The target was large ribosomal subunit protein uL23 from Vibrio vulnificus.

Target sequence: MITQERLLKVLRAPHISEKATMAAEKANTIVFKVAKDATKKEIKAAVEQLFEVEVKSVNTLITKGKTKRQGLRQGRRSDVKKAYVTLKEGQDLDFVGGAE

Starting antibody Fv, with heavy (HC) and light (LC) chains each numbered sequentially: VH: EVQLVESGGGLVQPGGSLRLSCAASGFIFSVTTMNWVRQAPGKGLEWVGEINNEFNSYTTHYAESVKGRFTISRDDSKNSLYLQMNSLKTEDTAVYYCARGKINLFGYFSVKSKDYPWGQGTTVTVSS VL: DIVMTQTPLSLSVTPGQPASISCKSSQSLVNSYGYNRLNWVLQKPGQSPQRLIYEASNRASGVPDRFSGSGSGTDFTLKISRVEAEDVGVYYCMQDLSGYTFGQGTKLEIK

This is the structural model for those sequences.
Amino acid sequence: MITQERLLKVLRAPHISEKATMAAEKANTIVFKVAKDATKKEIKAAVEQLFEVEVKSVNTLITKGKTKRQGLRQGRRSDVKKAYVTLKEGQDLDFVGGAE
Amino acid sequence: EVQLVESGGGLVQPGGSLRLSCAASGFIFSVTTMNWVRQAPGKGLEWVGEINNEFNSYTTHYAESVKGRFTISRDDSKNSLYLQMNSLKTEDTAVYYCARGKINLFGYFSVKSKDYPWGQGTTVTVSS
Amino acid sequence: DIVMTQTPLSLSVTPGQPASISCKSSQSLVNSYGYNRLNWVLQKPGQSPQRLIYEASNRASGVPDRFSGSGSGTDFTLKISRVEAEDVGVYYCMQDLSGYTFGQGTKLEIK
């Protein structure tokens, strides 16, 4: 069983970009940043239970963090895992965005 | 099954105070925005205020008619919503409804019909 | 505060005939992503309110397709293509862009 606490930790933040906005409008697909260890099953459960919608499919990808150099030390940004969550027909989420 | 049950209504004199409660079940209370709506006898619906969820810092907003007199709070561990009403006036006489609002999380929200279930209401009468 | 104005305030309709209710807001209800933050709500006699339409034109779950919403910005319309006896009640438009604000209500009766 996936707990409410775990479901809330699976989703991190919306991925807000022009590309993500177009996916929401054209394919009923929402993009989230998700926990790196989150499975497709957990992501589907989180979106379905937290937002009370039905999910058609989940696709994930990991964008590797870029390497940065600071003096003699090498730093690296964290990898970002994204989920492309497609809702079933007749299911909607409205995007609030950064501006009201 | 979503259920919202209001309680705490009664008769109170002008200038008095009263605290309403709403017990919620059948949904994940902690991610929802919650609302109070009232209806004076023979009148239309009037929004009283809202309280957002933990992930939006429990921000509150109030109708001008009640601002400064009413305070909305919630206890997510008890699935409960509260309305503290102070300095009551005769025009506050109404049936008070608890209403589930939108699920607002991570820049998205759901506004489908089950986001706005309403309770049966509790009656507040402000009279001398 | 956003003021919502409904017309008419009362409507008497023969069963099977269409009905139309207008709602005007004091300011645009379009949010930054182009969504109209306008709802239609029905309160049947002795019942709690229920939502019919969200985002100006989308039917809520379980709402018959004889109900349709239209409009954008400040002018919105609810249409019932064929009024049935069960449609009796008070119809409210409601904005949810900034808090909630209800129109005055339109009482629908059957002749």

All structures and binding outcomes described here were computed, not measured.

## Trial 1: HC 108 and LC 33

The edits were leucine in place of HC Tyr108 and asparagine in place of LC Tyr33. The HC tyrosine had rested against target Pro14, Ile30, Phe51, Leu93 and Phe95, and the LC tyrosine against target Phe95 to Gly97.

The design ranked better than the start and became the running best. HC Leu108 sat among target Pro14, Phe32, Phe51 and Phe95, while LC Asn33 hydrogen-bonded to the backbone of target Phe95. Leucine plausibly suited this nonpolar patch, though neither edit was tested alone.

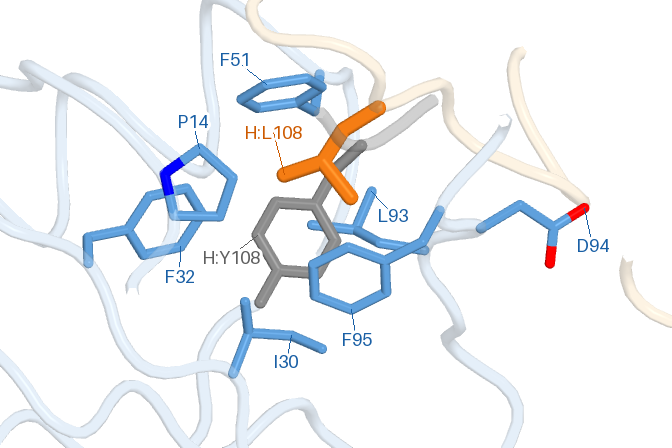
Leucine (orange) in place of HC Tyr108 (gray), with target residues in blue, including Pro14, Phe32, Phe51 and Phe95. Here and below, any dashes link polar atoms that lie close in one sampled model; the text follows the consensus of the predictions, so the two can differ.

## Trial 2: HC 31, 107, 112 and LC 35

This trial put tyrosine in place of HC Val31, alanine in place of HC Gly107, arginine in place of HC Lys112 and phenylalanine in place of LC Tyr35. The glycine had shared a backbone hydrogen bond with target Val96, and LC Tyr35 had contacted target Asp92 and Asp94. The other two only grazed the target.

The variant scored far below the running best, and no reliable complex emerged. Alanine may have disturbed a loop shape that needed glycine, but no contacts were available to check this.

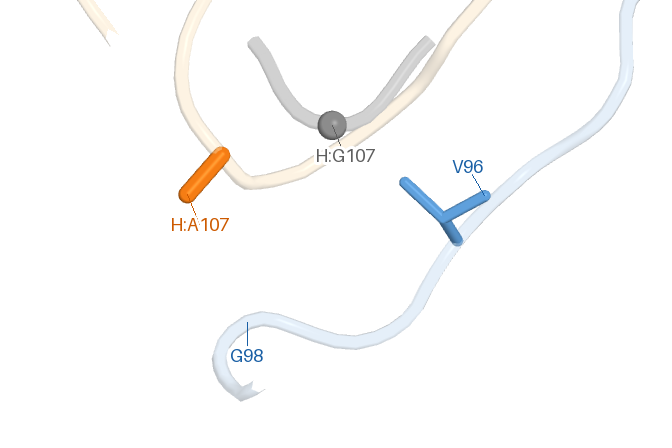
Alanine in place of HC Gly107, with target Val96 and Gly98.

## Trial 3: HC 106 to 109

Four consecutive CDR-H3 residues changed: arginine in place of HC Phe106, serine in place of HC Gly107, and tyrosine in place of both HC Leu108 and HC Phe109. This stretch had covered target Leu11 to Pro14, Phe32, Phe51 and Phe95, and paired with the backbone of target Asp94 and Val96.

The result ranked far worse. The binder shifted, HC Arg106 made little contact, and HC Tyr108 moved to target Ile16 and Lys19. Both original backbone bonds disappeared, with HC Ser107 bonding to target Gly97 instead. Placing a charge on a largely nonpolar surface may have contributed.

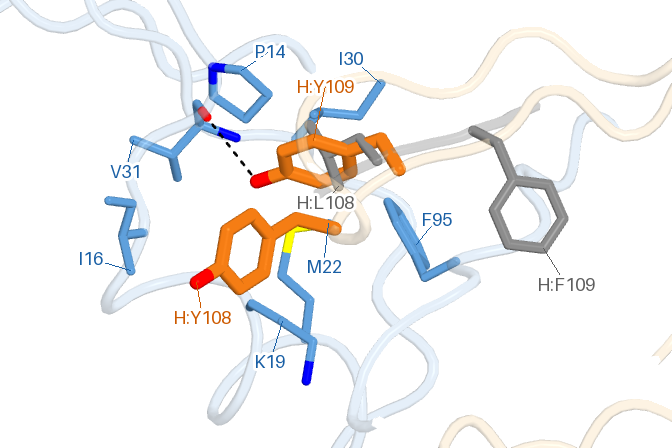
Tyrosine in place of HC Leu108 and HC Phe109, with the old binder overlaid on the new pose beside target Pro14, Ile16, Lys19 and Ile30.

## Trial 4: HC 30, 55, 108 and LC 33

Tyrosine returned in place of HC Leu108 and LC Asn33, which had both contacted target Phe95. Alongside came isoleucine in place of HC Ser30 and tyrosine in place of HC Phe55, which had respectively brushed and leaned on target Leu8.

The design ranked about level and was not kept. HC Ile30 gained contact with target Leu8 as HC Tyr55 largely lost it, and HC Tyr108 took over the backbone bond to target Val96. HC Phe109 moved onto target Pro14 and Phe32, perhaps compensating for the leucine.

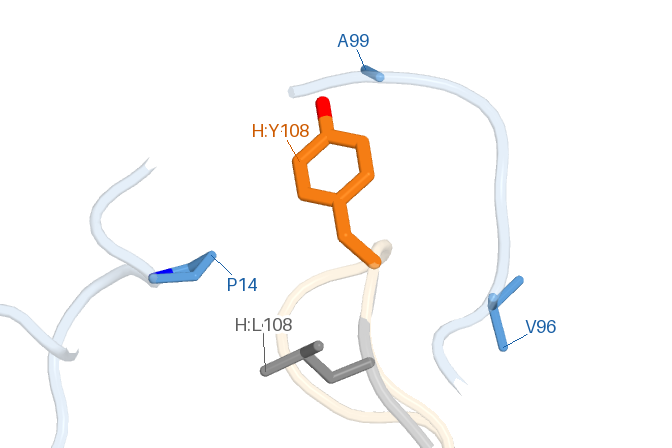
Tyrosine in place of HC Leu108, with the old binder overlaid on the new pose beside target Pro14, Val96 and Ala99.

## Trial 5: HC 31, 110 and LC 33

The edits were phenylalanine in place of HC Val31, tyrosine in place of HC Ser110 and valine in place of LC Asn33. HC Val31 had grazed target Leu8 and Leu50. The serine and asparagine had hydrogen-bonded to the target backbone at Phe51 and Phe95, respectively.

This combination ranked far worse and could not be placed confidently on the target. Valine lacks a hydrogen-bonding side chain and tyrosine may have overfilled the serine's space, but either explanation remained conjecture.

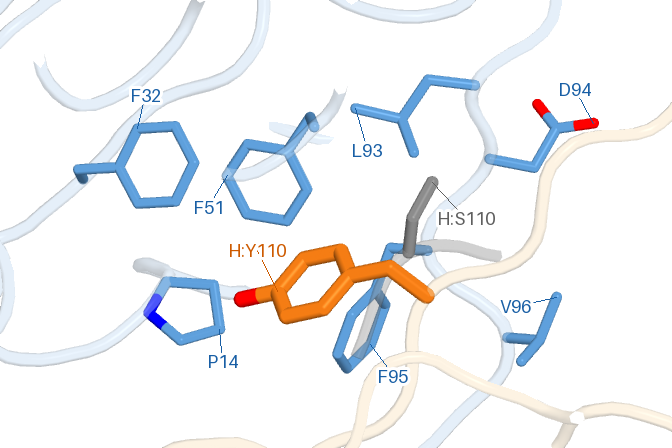
Tyrosine in place of HC Ser110, with the old binder overlaid on the new pose beside target Phe51, Leu93 and Phe95.

## Trial 6: HC 27 and 104

Lysine went in place of HC Phe27, which had lightly touched target Glu52, and leucine in place of HC Asn104, which had skimmed target Val96 and Glu100.

The pair scored below the running best. The lysine formed a salt bridge with target Glu52 and the leucine met target Val96. However, HC Ile28 lost target Gln49 and Leu50, and HC Phe55 lost target Leu8. These losses along the helices may have outweighed the gains.

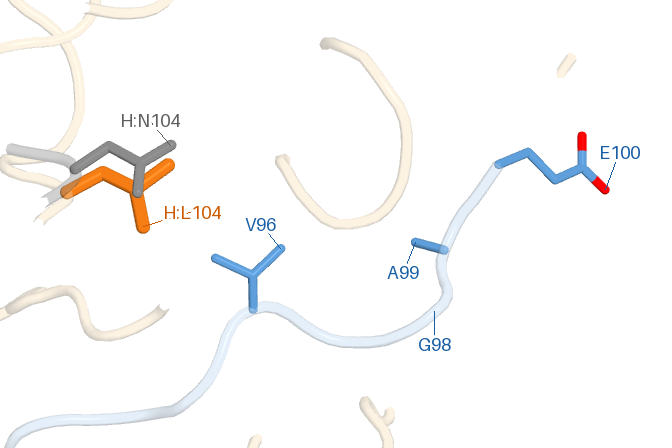
Leucine in place of HC Asn104, with target Val96 and Glu100.

## Trial 7: HC 103 and LC 33

This trial introduced asparagine in place of HC Ile103 and tyrosine in place of LC Asn33. The isoleucine had lain against target Leu50, Phe51 and Glu52, and LC Asn33 had bonded to the backbone of target Phe95.

The design ranked worse. In a shifted pose, HC Asn103 scarcely reached target Leu50 and Phe51, while LC Tyr33 bonded to the target backbone at Gly98 and Glu100. A polar amide was probably a poor match for the hydrophobic helix surface.

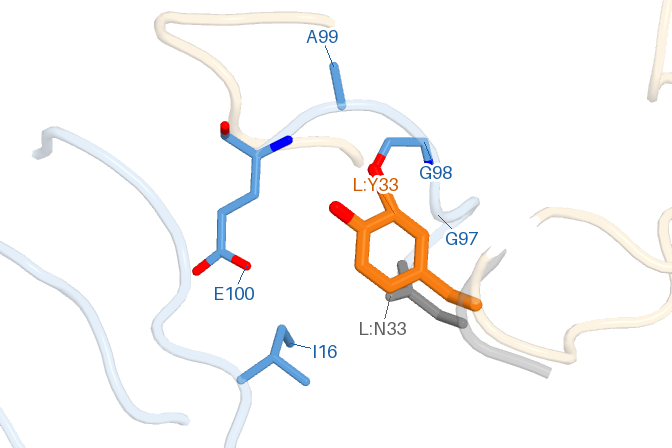
Tyrosine in place of LC Asn33, with the old binder overlaid on the new pose beside target Gly97 to Glu100.

## Trial 8: HC 109, 111 and 112

CDR-H3 received isoleucine in place of HC Phe109, alanine in place of HC Val111 and proline in place of HC Lys112. The phenylalanine had contacted target Asp94 and Val96, the valine target Asp94, and the lysine, faintly, target Gln91.

The variant scored above the running best, and all three edits were carried forward. HC Ile109 kept the backbone bond to target Asp94 and the contact with Val96. HC Ala111 had no stable partner, and HC Pro112 grazed target Glu52. LC Asn31 gained hydrogen bonds to target Asp92 and Asp94, suggesting that less nonpolar bulk let polar partners reach these acids.

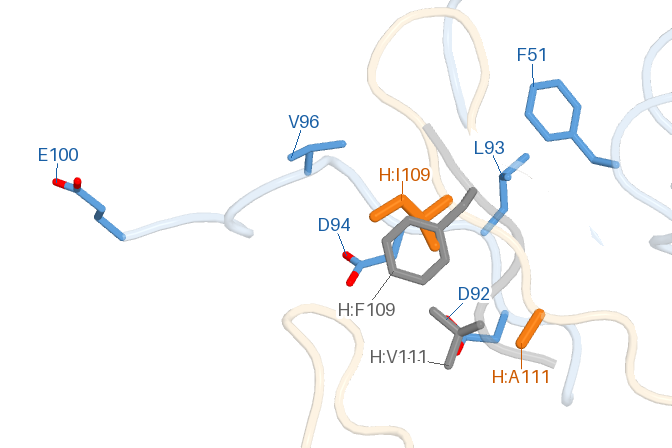
Isoleucine in place of HC Phe109 and alanine in place of HC Val111, with target Asp92, Asp94 and Val96.

## Trial 9: HC 114 and LC 35, 55

The edits were phenylalanine in place of HC Lys114 and asparagine in place of both LC Tyr35 and LC Glu55. The lysine had lacked a consistent contact, the tyrosine had lain along target Gly90 to Asp92, and the glutamate had sat near the like-charged Asp92.

The design fell far below the running best, with no dependable binding pose. Removing a possible repulsion was evidently not enough, and the cause remained unclear.

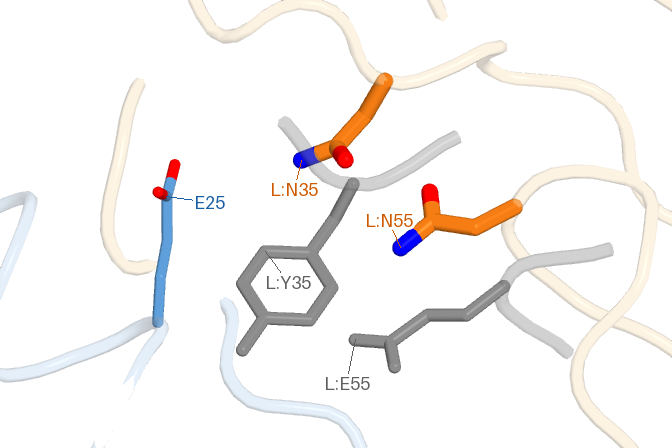
Asparagine in place of LC Tyr35 and LC Glu55, with the old binder overlaid on the new pose beside target Glu25.

## Trial 10: HC 28, 31, 106 and 109

This trial combined alanine in place of HC Ile28, phenylalanine in place of HC Val31, arginine in place of HC Phe106 and tyrosine in place of HC Ile109. On the target, these had respectively touched Gln4, Gln49 and Leu50; Leu8 and Leu50, lightly; Leu11 to Pro14; and Asp94 and Val96.

It ranked far worse. The binder moved, with HC Arg106 forming a salt bridge to target Glu100 and HC Phe31 covering target Pro14. HC Tyr109 lacked the backbone bond to target Asp94, and HC Ile103 and Leu105 left target Leu50. The new contacts apparently could not replace those lost.

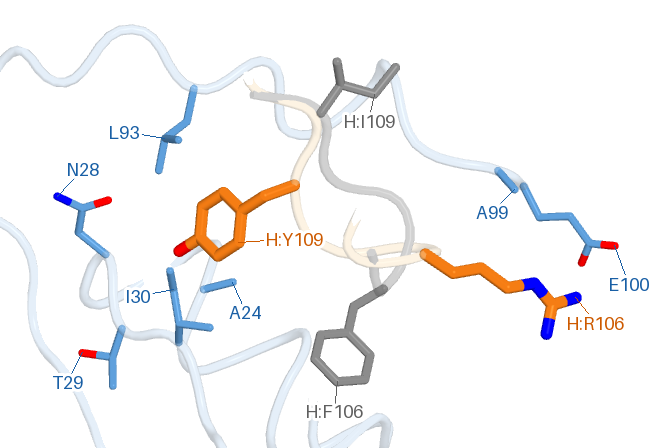
Tyrosine in place of HC Ile109 and arginine in place of HC Phe106, with the old binder overlaid on the new pose beside target Ile30, Leu93 and Glu100.

## Trial 11: HC 55, 109 and LC 33, 35

Tyrosine went in place of HC Phe55 and LC Asn33, and phenylalanine in place of HC Ile109 and LC Tyr35. HC Phe55 had brushed target Leu8, and the isoleucine had engaged target Asp94 and Val96. The LC pair had hydrogen-bonded along target Gln91 to Leu93.

The outcome was a worse ranking. HC Phe109 kept its backbone bond, but the LC lost hydrogen bonds to target Gln91, Asp92 and Asp94, and HC Leu108 left target Pro14. Poorer polar pairing with the acidic loop was a plausible cause.

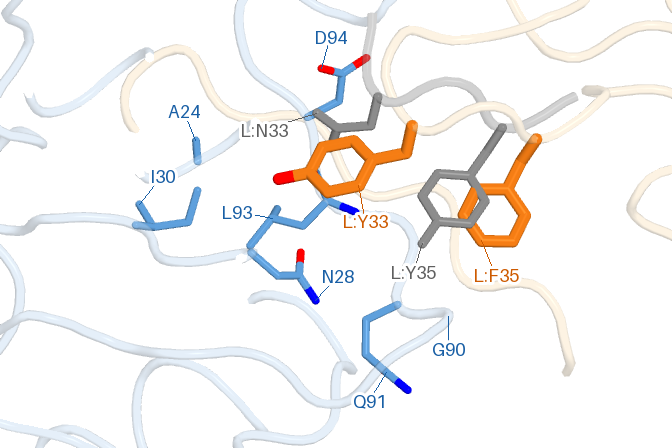
Tyrosine in place of LC Asn33 and phenylalanine in place of LC Tyr35, with target Gly90, Gln91, Leu93 and Asp94.

## Trial 12: HC 109, 110, 116 and LC 35

The edits were tyrosine in place of HC Ile109, threonine in place of HC Ser110, glutamate in place of HC Tyr116 and phenylalanine in place of LC Tyr35. HC Tyr116 had no lasting contact, while the others had bonded to the target backbone at Asp94, Phe51 and Gln91, respectively.

The ranking hardly changed, so the running best stood. HC Tyr109 settled among target Ile30, Phe32, Phe51 and Phe95. Backbone bonds to target Asp94 and Val96 passed to HC Thr110 and HC Leu108. The loop seemed to have slipped by one residue while preserving equivalent interactions.

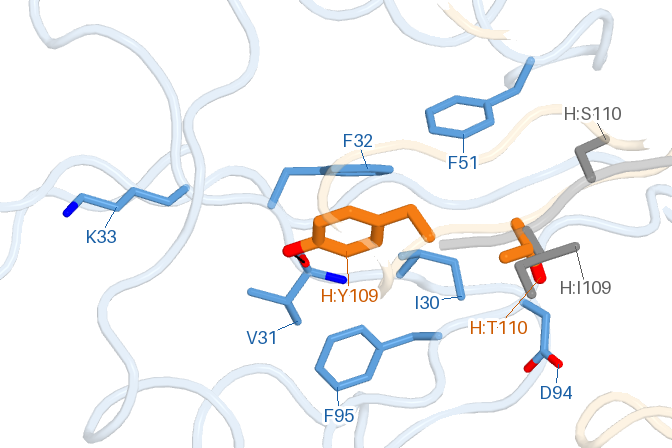
Tyrosine in place of HC Ile109 and threonine in place of HC Ser110, with the old binder overlaid on the new pose beside target Phe32, Phe51, Asp94 and Phe95.

## Trial 13: HC 33, 104, 115 and LC 35

This trial put leucine in place of HC Thr33, glutamate in place of HC Asn104, tyrosine in place of HC Asp115 and lysine in place of LC Tyr35. The asparagine had grazed target Val96, and LC Tyr35 had lined target Gly90 to Asp92. The other two had no persistent contact.

The design scored slightly above the running best and replaced it. HC Glu104 rested on target Val96, LC Lys35 only just reached target Asp92, and the other new residues stayed clear. Lysine may have complemented the acidic loop, but LC hydrogen bonds were lost, so the contacts did not clearly explain the small gain.

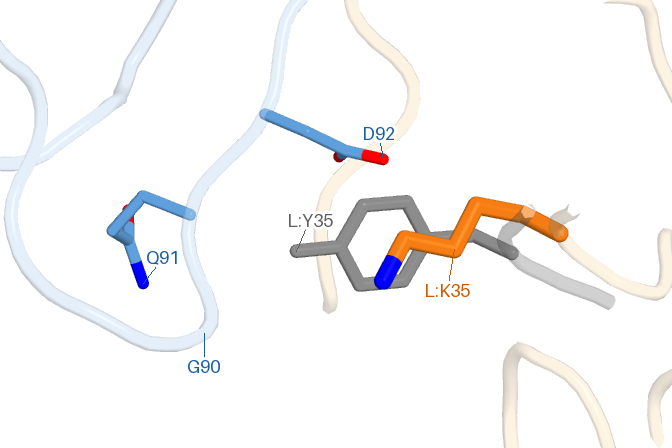
Lysine in place of LC Tyr35, with target Gly90, Gln91 and Asp92.

## Trial 14: HC 109 and LC 33, 35, 99

The edits were phenylalanine in place of HC Ile109, tyrosine in place of both LC Asn33 and LC Lys35, and leucine in place of LC Gly99. The isoleucine had engaged target Asp94 and Val96, the asparagine target Asp94, and the lysine, marginally, target Asp92. The glycine had no stable contact.

The variant ranked worse. HC Phe109 spread across target Asp94 to Val96 and LC Tyr33 added target Ala24, Ile30 and Leu93, while HC Ile28 lost target Leu50. Bulky rings may have suited the surroundings of target Asp94 less well, despite touching more surface.

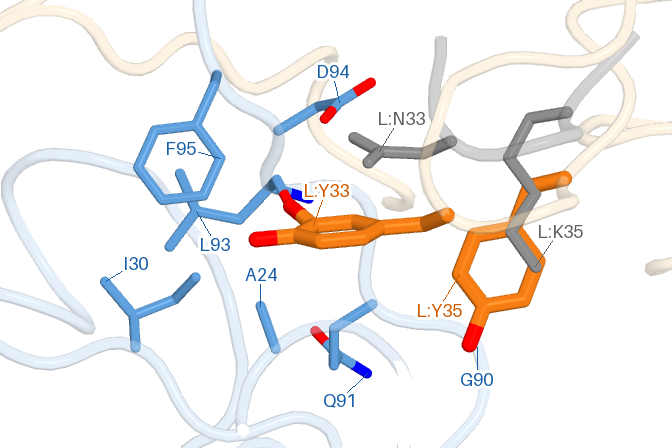
Tyrosine in place of LC Asn33 and LC Lys35, with target Ala24, Ile30, Gly90, Leu93 and Asp94.

## Final design and target preferences

The best design overall came from trial 13: VH: EVQLVESGGGLVQPGGSLRLSCAASGFIFSVTLMNWVRQAPGKGLEWVGEINNEFNSYTTHYAESVKGRFTISRDDSKNSLYLQMNSLKTEDTAVYYCARGKIELFGLISAPSKYYPWGQGTTVTVSS VL: DIVMTQTPLSLSVTPGQPASISCKSSQSLVNSNGKNRLNWVLQKPGQSPQRLIYEASNRASGVPDRFSGSGSGTDFTLKISRVEAEDVGVYYCMQDLSGYTFGQGTKLEIK

It combined the edits of trials 1, 8 and 13 and ranked far better than the start, with moderate confidence in its predicted interface.

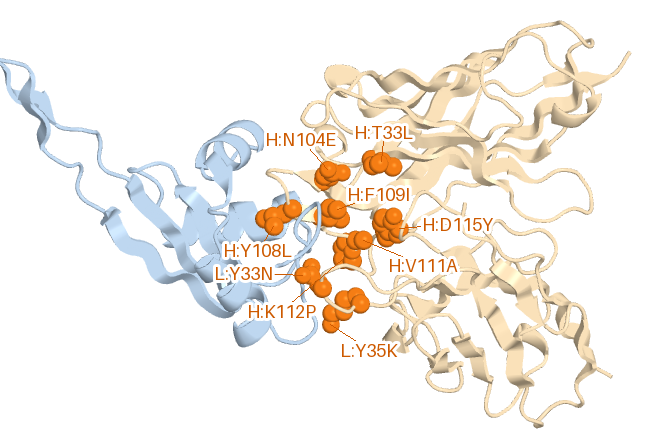
The final complex, with the target pale blue, the binder pale orange and side chains that differ from the start as orange spheres.

The predictions favored a hydrophobic CDR-H3. HC Phe106 and Leu108 covered the target patch around Pro14 and Phe51, while HC Ile28, Ile103 and Leu105 lay around target Leu50 and Phe51. Backbone bonds from HC Gly107 and Ile109 held target Val96 and Asp94, the small HC Ser110 bonded to the backbone of target Phe51, and HC Arg100 paired with target Glu52. Near target Asp92 and Asp94, the favored residues were small at HC 111 and polar or basic at LC 33 and 35.

The predictions disfavored designs with arginine at HC 106, asparagine at HC 103, an aromatic residue at HC 31 or 110, or a replacement for HC Gly107. No design that restored tyrosine at LC 33 ranked better. Because every trial combined edits, these single-position preferences remained inferences.